Client: The target is a helix-turn-helix domain from Faecalicoccus pleomorphus.

Target sequence: MLLNIDKKETGKQIRRIMDEKGYTCKDIQNYLSLSCVQTVYRWLDGTNLPTLDNLYALSKLMGKPLDAFVVGVYAPDYPSIHIKEKQIQFYYA

Starting binder sequence: SEEDQKFLEYVLNDVVESLELTLDNARRIIPELDKSELSMEAGDLIKKIEKTREVIEFAEKEGFKNKELIEKTRSLIKELEEIVEKIIKEIQ

This is the structural model for those sequences.
């Protein structure tokens, strides 16, 4: 069992800190010089994780330690079945 | 099998959480977006809807029994479709 980053909970945490500090997605886009604001939205909805560089910039902007944004989870064990976890996860992700 | 049912239930619960988060974010951000950004967001939402339908169809084809979870997932898809329709009307 490996410790993973929980994308959904990390997205919720980033949103929570943004709300606490009064930053909008547009503010984040502008500060980080992102080409489109959708990059931020995909962090907040759990589709993508920020890169390490992005997390560093968020930490500096919002005055929080880098690990304040990230939520961990232990990956659950999946049984070996004809519907493979990788097939569904890849298909959905 | 029961193992297949548990796996599909885990997957669909994960999908439901993802859809709920997507809905919350979309409702918060759409008022801030210009037409180009709205068009991009509609495209992203349409892709999410399509992928979610494929997961539902797969689960139903495999005989997934938890119909309440399927219905909840379909209800969330309908909410996303309504948002996409509103976006498309606004950018036209």
């Amino acid at each position: 069992m490996l410790l993973n980053i929980d994308k959904k909970e990390t997205g919720k945490q980033i949103r929570r800190i943004m709300d606490e500090k009064g930053y909008t997605c547009k503010d984040i886009q502008n500060y980080l010089s992102l080409s489109c604001v959708q990059t931020v939205y995909r962090w907040l909805d759990g589709t993508n994780l920020p890169t390490l560089d992005n997390l560093y910039a968020l930490s500096k902007l919002m005055g929080k330690p880098l690990d304040a944004f990230v939520v961990g989870v232990y990956a659950p064990d999946y049984p070996s079945i004809h519907i493979k976890e990788k097939q569904i996860q890849f298909y959905y992700a | 099998s029961e193992e297949d049912q548990k796996f599909l239930e885990y997957v669909l619960n994960d999908v439901v959480e993802s859809l709920e988060l997507t809905l919350d974010n979309a409702r918060r951000i759409i008022p801030e977006l210009d037409k180009s950004e709205l068009s991009m967001e509609a495209g992203d939402l349409i892709k999410k809807i399509e992928k979610t339908r494929e997961v539902i169809e797969f689960a139903e084809k495999e005989g997934f029994k938890n119909k309440e979870l399927i219905e909840k997932t379909r209800s969330l898809i309908k909410e996303l479709e309504e948002i996409v329709e509103k976006i498309i009307k606004e950018i036209q």

Consultant: Everything I say about structures and binding comes from computed predictions, not measurements.

Client: What happens on changing the binder's arginine 28 to isoleucine and methionine 40 to valine?

Consultant: The modelled interaction stays about the same, so the starting design remains the current lead. In helix 1, Ile28 gives up a salt bridge to target Asp19 but escapes the like charge of target Arg15, effects that may cancel. In helix 2, Val40 keeps target Gln38 and loses Cys36. The binder also shifts position.

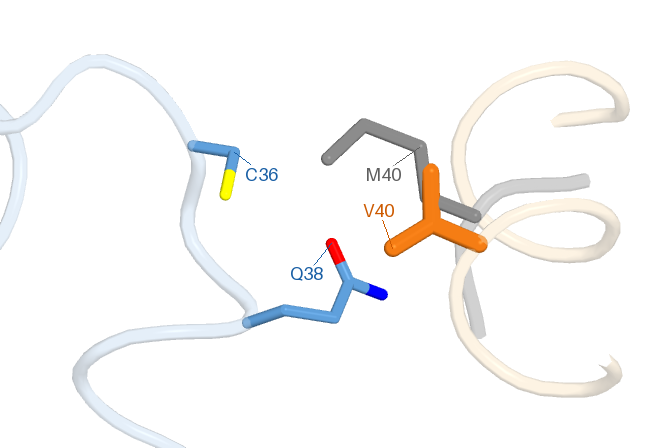
Methionine 40 to valine near target Cys36 and Gln38, with the old side chain gray, the new one orange and target residues blue. The close-ups each come from a single predicted structure, whose polar contacts are dashed; some don't hold up in repeat predictions, and the text doesn't count them.

Client: What about glutamate 41 to leucine with valine 55 to isoleucine?

Consultant: This is expected to be a much stronger binder, and it becomes the current lead. Both sit in helix 2. Leu41 trades a salt bridge with target Arg42 for contact with target Tyr41, while Ile55 meets target Tyr92 instead of Tyr91. Nonpolar side chains plausibly suit these aromatic surfaces, though neither replacement can be credited alone.

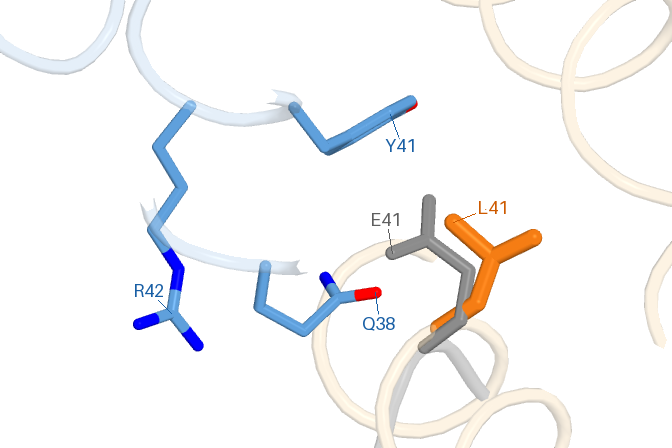
Glutamate 41 to leucine, beside target Gln38, Tyr41 and Arg42.

Client: And valine 11 to threonine with arginine 28 to leucine?

Consultant: The pair is inferior by the score and is dropped. Val11, in helix 1, rested against target Ile88, whereas the more polar threonine only grazes target Tyr91. Leu28 lies against target Arg15 but cannot form the salt bridge to Asp19. Either loss could contribute.

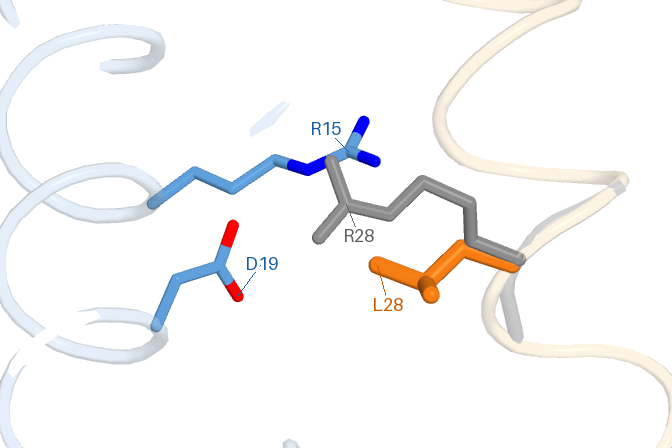
Arginine 28 to leucine, with target Arg15 and Asp19.

Client: How does leucine 21 to glutamate with glutamate 62 to glutamine fare?

Consultant: Predicted binding hardly changes, and the current lead stands. Leu21, in helix 1, touched target Lys8, Lys12 and Asp45; glutamate keeps only Lys12. Gln62, in helix 2, loses the salt bridge to target Lys84. A new hydrogen bond from binder Asn25 to target Asp45 may compensate.

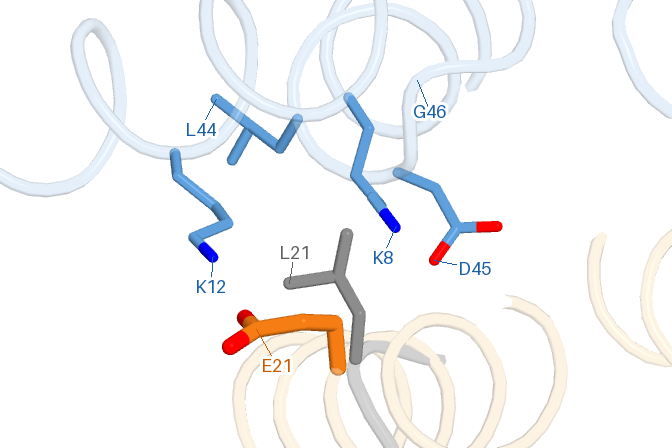
Leucine 21 to glutamate, near target Lys8, Lys12 and Asp45.

Client: Suppose we change valine 11 to leucine and asparagine 25 to arginine?

Consultant: That design is far less likely to bind, by the model, and is discarded. It cannot be placed reliably on the target. Asn25, in helix 1, nestled against target Tyr41 and Leu44 and hydrogen-bonded to the Leu44 backbone. Arginine may be too long there, or leucine may disturb the fit Val11 had with target Ile88.

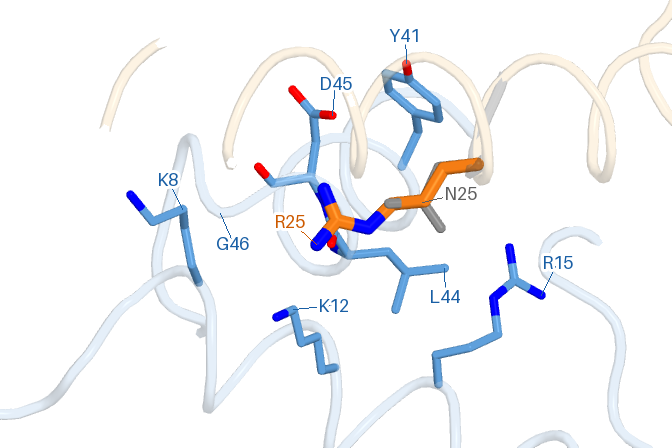
Asparagine 25 to arginine, overlaid on the earlier design's pose, near target Arg15, Tyr41 and Leu44.

Client: What does aspartate 44 to threonine do?

Consultant: The modelled interaction gets much weaker, so aspartate stays. From helix 2, Asp44 made a hydrogen bond to target Gln38 and a salt bridge to Arg42. Threonine has no charge to offer that arginine, and no dependable binding arrangement emerges.

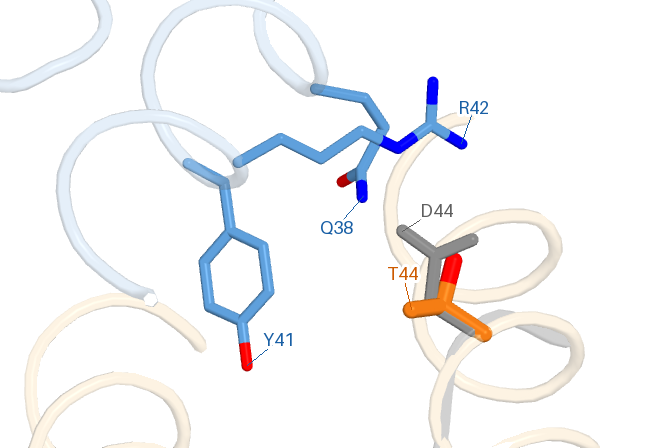
Aspartate 44 to threonine, superimposed on the earlier design's pose, with target Gln38, Tyr41 and Arg42.

Client: And aspartate 44 to glycine?

Consultant: This too is expected to be a far weaker binder and is set aside. Its placement is again uncertain. Glycine can loosen a helix, but both replacements remove the carboxylate, suggesting that its links to target Gln38 and Arg42 anchor the binder.

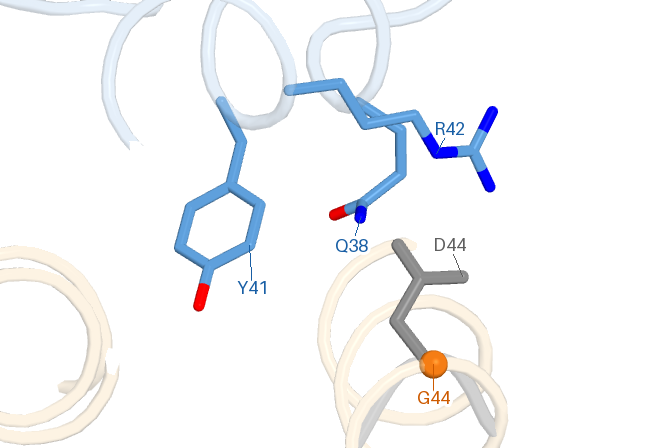
Aspartate 44 to glycine, laid onto the earlier design's pose, with target Gln38, Tyr41 and Arg42.

Client: What comes of glutamate 17 to aspartate?

Consultant: It is superior by the score and becomes the current lead. The shorter side chain, in helix 1, loses its salt bridge to target Lys8 and only brushes that residue. Meanwhile, binder Val11 and Asp14 settle against target Tyr91. The benefit may be indirect, since the local contacts don't explain it.

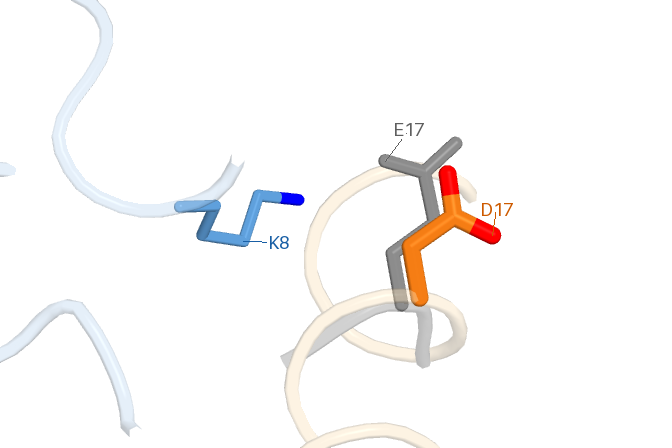
Glutamate 17 to aspartate, next to target Lys8.

Client: How about isoleucine 29 to tyrosine?

Consultant: The binder is less likely to bind, by the model, so isoleucine stays. Tyr29, in helix 1, keeps target Cys25 and Tyr41 and adds Leu44. However, binder Thr22 loses its hydrogen bond to target Asp45, and binder Asp14 its backbone hydrogen bond to target Lys8. The bulky ring may nudge the helix out of place.

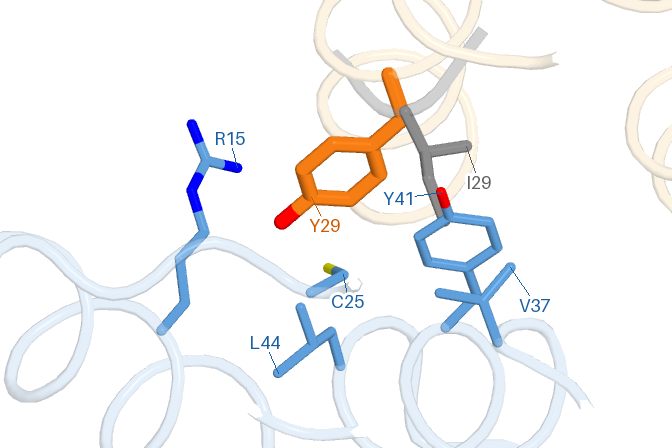
Isoleucine 29 to tyrosine, among target Cys25, Tyr41 and Leu44.

Client: What if we combine aspartate 4 to glutamate with leucine 45 to valine?

Consultant: The modelled interaction gets weaker, and neither is kept. Glu4, early in helix 1, loses aspartate's hydrogen bond to the backbone of target His82. Val45, in helix 2, loses leucine's faint contact with target Tyr41. Binder Thr22 again parts from target Asp45. Side-chain length may matter at either position.

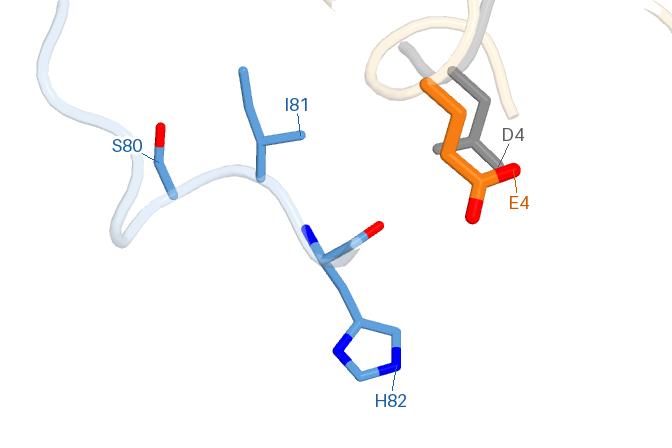
Aspartate 4 to glutamate, near target Ser80, Ile81 and His82.

Client: And aspartate 17 to serine together with arginine 28 to tyrosine?

Consultant: This is expected to be a stronger binder and takes over as the current lead. Ser17, like aspartate, only skims target Lys8. Tyr28 lies against target Arg15 and Leu44 and hydrogen-bonds to Asp19, while binder Asp24 gains a salt bridge to target Arg15. Tyrosine plausibly removes repulsion while keeping a polar link, although serine's share is unknown.

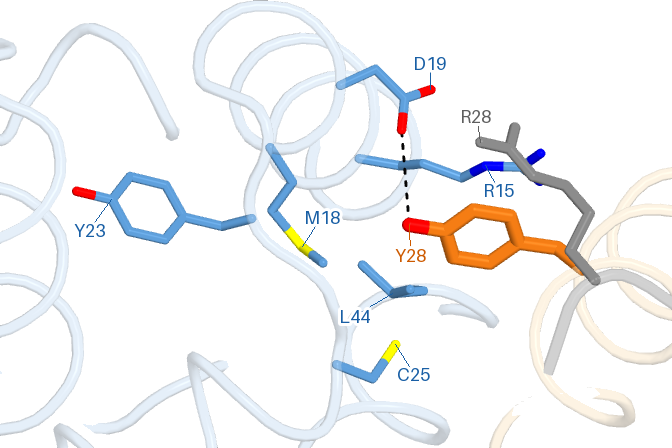
Arginine 28 to tyrosine, with target Arg15, Asp19 and Leu44.

Client: What is the effect of glutamate 3 to lysine?

Consultant: The score is essentially level, and the current lead holds. At the start of helix 1, glutamate lightly touched target Ser80 and His82; lysine does the same with Ser80 and Ile81. Such a peripheral position seems indifferent to charge.

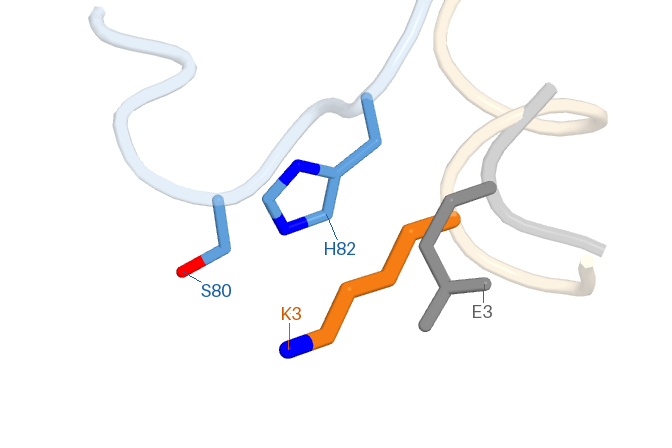
Glutamate 3 to lysine, near target Ser80 and His82.

Client: What about glutamate 3 to threonine with tyrosine 10 to phenylalanine?

Consultant: The design is about as likely to bind, by the model, and is not adopted. Thr3 meets target Pro79. Phe10, also in helix 1, keeps target Tyr78 and adds Pro76, suggesting that this contact needs no hydroxyl on the ring.

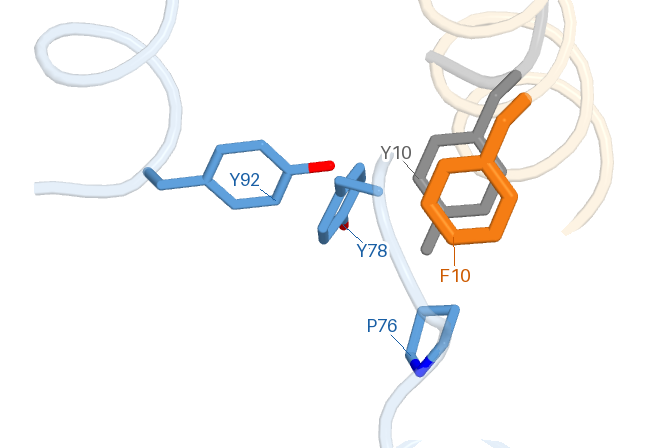
Tyrosine 10 to phenylalanine, with target Pro76, Tyr78 and Tyr92.

Client: How do threonine 22 to serine and threonine 73 to serine turn out?

Consultant: The modelled interaction is much as before, so both threonines stay. Ser22, in helix 1, preserves the hydrogen bond to target Asp45, so the hydroxyl appears to be the useful part. Position 73, in helix 3, has no lasting target contact either way.

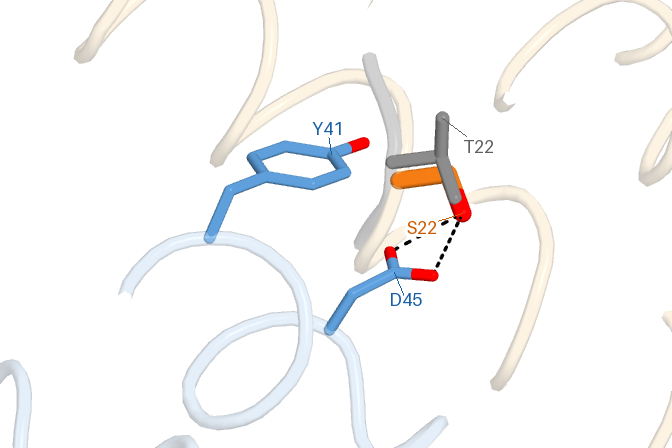
Threonine 22 to serine, beside target Tyr41 and Asp45.

Client: And serine 17 to glycine with glutamate 32 to lysine?

Consultant: They are far inferior by the score and are rejected. Glu32, at the end of helix 1, hydrogen-bonded to the backbone of target Cys25 and Lys26. Lysine cannot accept such bonds and only grazes target Thr24 and Lys26, which may repel it. Gly17 remains marginal to target Lys8 but could destabilize the helix. Binder Val11 and Asp14 also lose target Tyr91.

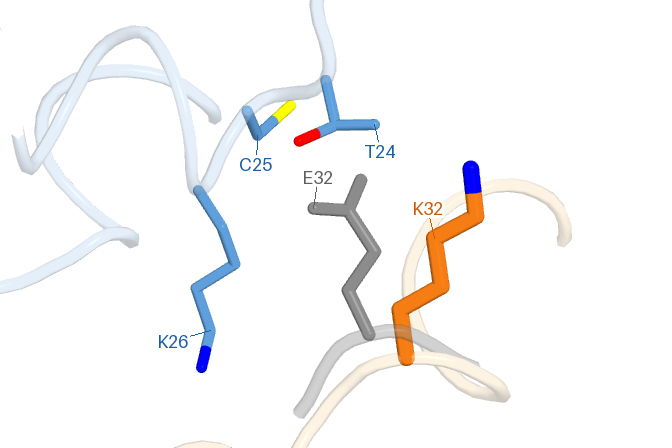
Glutamate 32 to lysine, near target Thr24, Cys25 and Lys26.

Client: What follows from phenylalanine 58 to tyrosine?

Consultant: Expected binding is about unchanged, and phenylalanine stays. The ring, in helix 2, switches from target Gln87 to Ile88, and binder Val11 moves from target Tyr91 to Ile88. These contacts seem to be exchanged without net benefit.

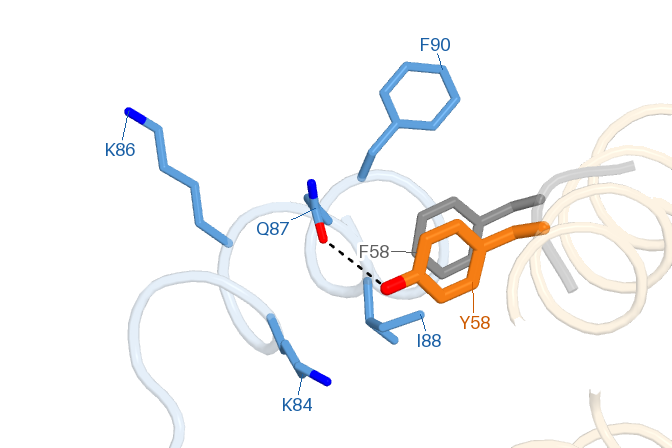
Phenylalanine 58 to tyrosine, near target Gln87, Ile88 and Phe90.

Client: What about alanine 26 to methionine with isoleucine 55 to valine?

Consultant: The modelled interaction gets far weaker, so neither is carried forward. Met26, in helix 1, loses alanine's slight contact with target Tyr41, and binder Asn25 loses that ring too. Val55 keeps target Tyr91 and adds Phe90, but binder Asp14 parts from target Tyr91. Methionine may crowd its neighbors, though valine could also contribute.

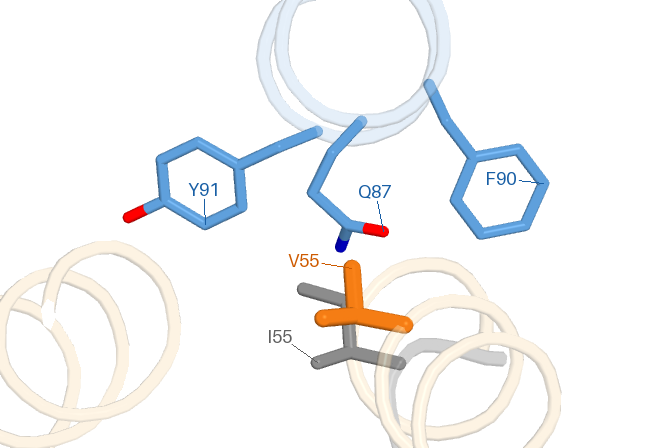
Isoleucine 55 to valine, with target Gln87, Phe90 and Tyr91.

Client: And lysine 51 to arginine with glutamate 62 to serine?

Consultant: By the score they make little difference, and the current lead remains. In helix 2, Arg51 turns a faint contact with target Ala93 into a hydrogen bond to its backbone, perhaps worth little at an exposed chain end. Position 62 has no persistent target contact before or after.

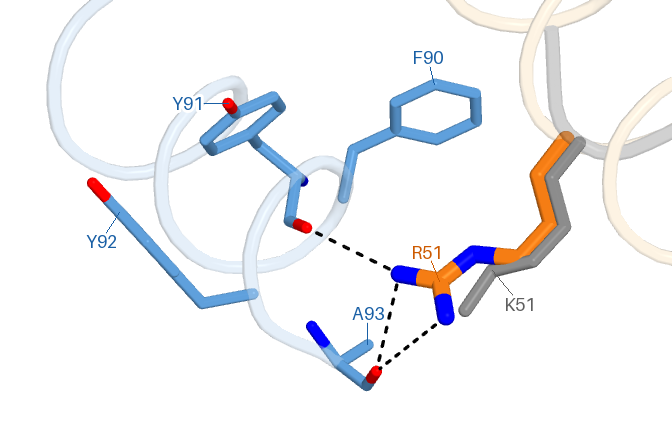
Lysine 51 to arginine, near target Tyr91, Tyr92 and Ala93.

Client: What happens with isoleucine 29 to asparagine and glutamate 32 to arginine?

Consultant: This binder is much less likely to bind, by the model, and is dropped. Polar Asn29 keeps target Tyr41 but loses Cys25. Arg32 forfeits the hydrogen bonds to the backbone of target Cys25 and Lys26. Both steps placing a positive charge at 32 fare badly, which implicates it, although each includes another replacement.

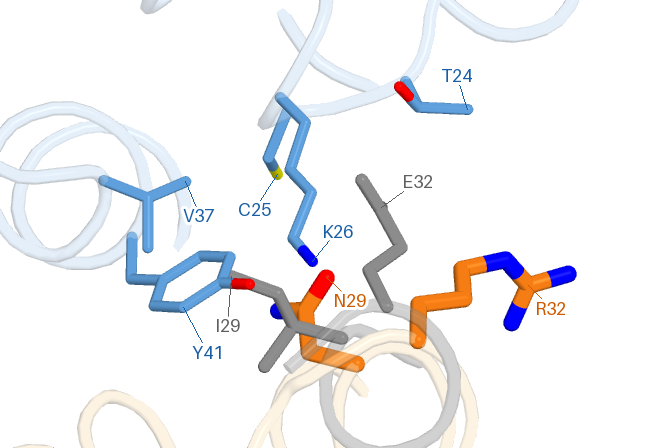
Glutamate 32 to arginine and isoleucine 29 to asparagine, with target Cys25, Lys26 and Tyr41.

Client: Which design comes out best overall?

Consultant: The current lead, carrying Ser17, Tyr28, Leu41 and Ile55. It is expected to be a much stronger binder than the starting design, and its interface is predicted with confidence.

Final binder sequence: SEEDQKFLEYVLNDVVSSLELTLDNARYIIPELDKSELSMLAGDLIKKIEKTREIIEFAEKEGFKNKELIEKTRSLIKELEEIVEKIIKEIQ

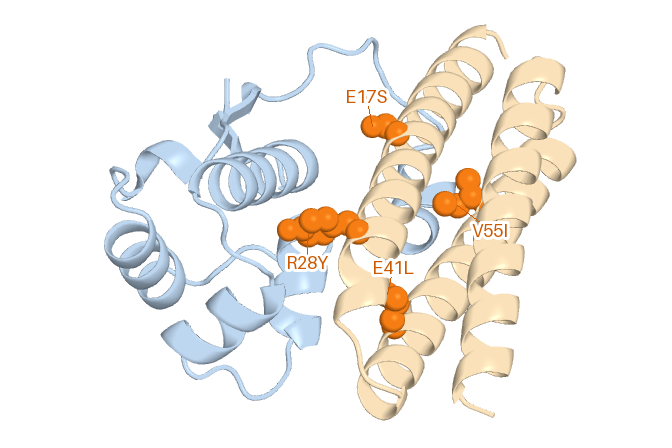
The final complex, with the target pale blue, the binder pale orange and side chains that differ from the start as orange spheres.

Client: So what does this target want from a binder?

Consultant: The predictions favor well-placed acidic side chains around a nonpolar patch. The clearest case is binder Asp44, facing target Gln38 and Arg42. Binder Glu32 also appears important, holding the backbone of target Cys25 and Lys26.

Around target Tyr41, they favor medium-sized nonpolar residues, binder Ile29 and Leu41, beside a compact polar Asn25 and a small Ala26. Binder Tyr28 suits target Arg15, Asp19 and Leu44, a hydroxyl at binder position 22 suits target Asp45, and position 17 does well with a short side chain. The target's C-terminal stretch is met by nonpolar and aromatic residues: binder Val11 and Ile55 at Tyr91, with Phe7, Tyr10 and Phe58 nearby.

On the binder, the predictions argue against removing the carboxylate at 44 or putting tyrosine at 29. More tentatively, because these replacements come in pairs, they disfavor positive charge at 32, long side chains at 25 or 26, and polar ones at 11 or 29.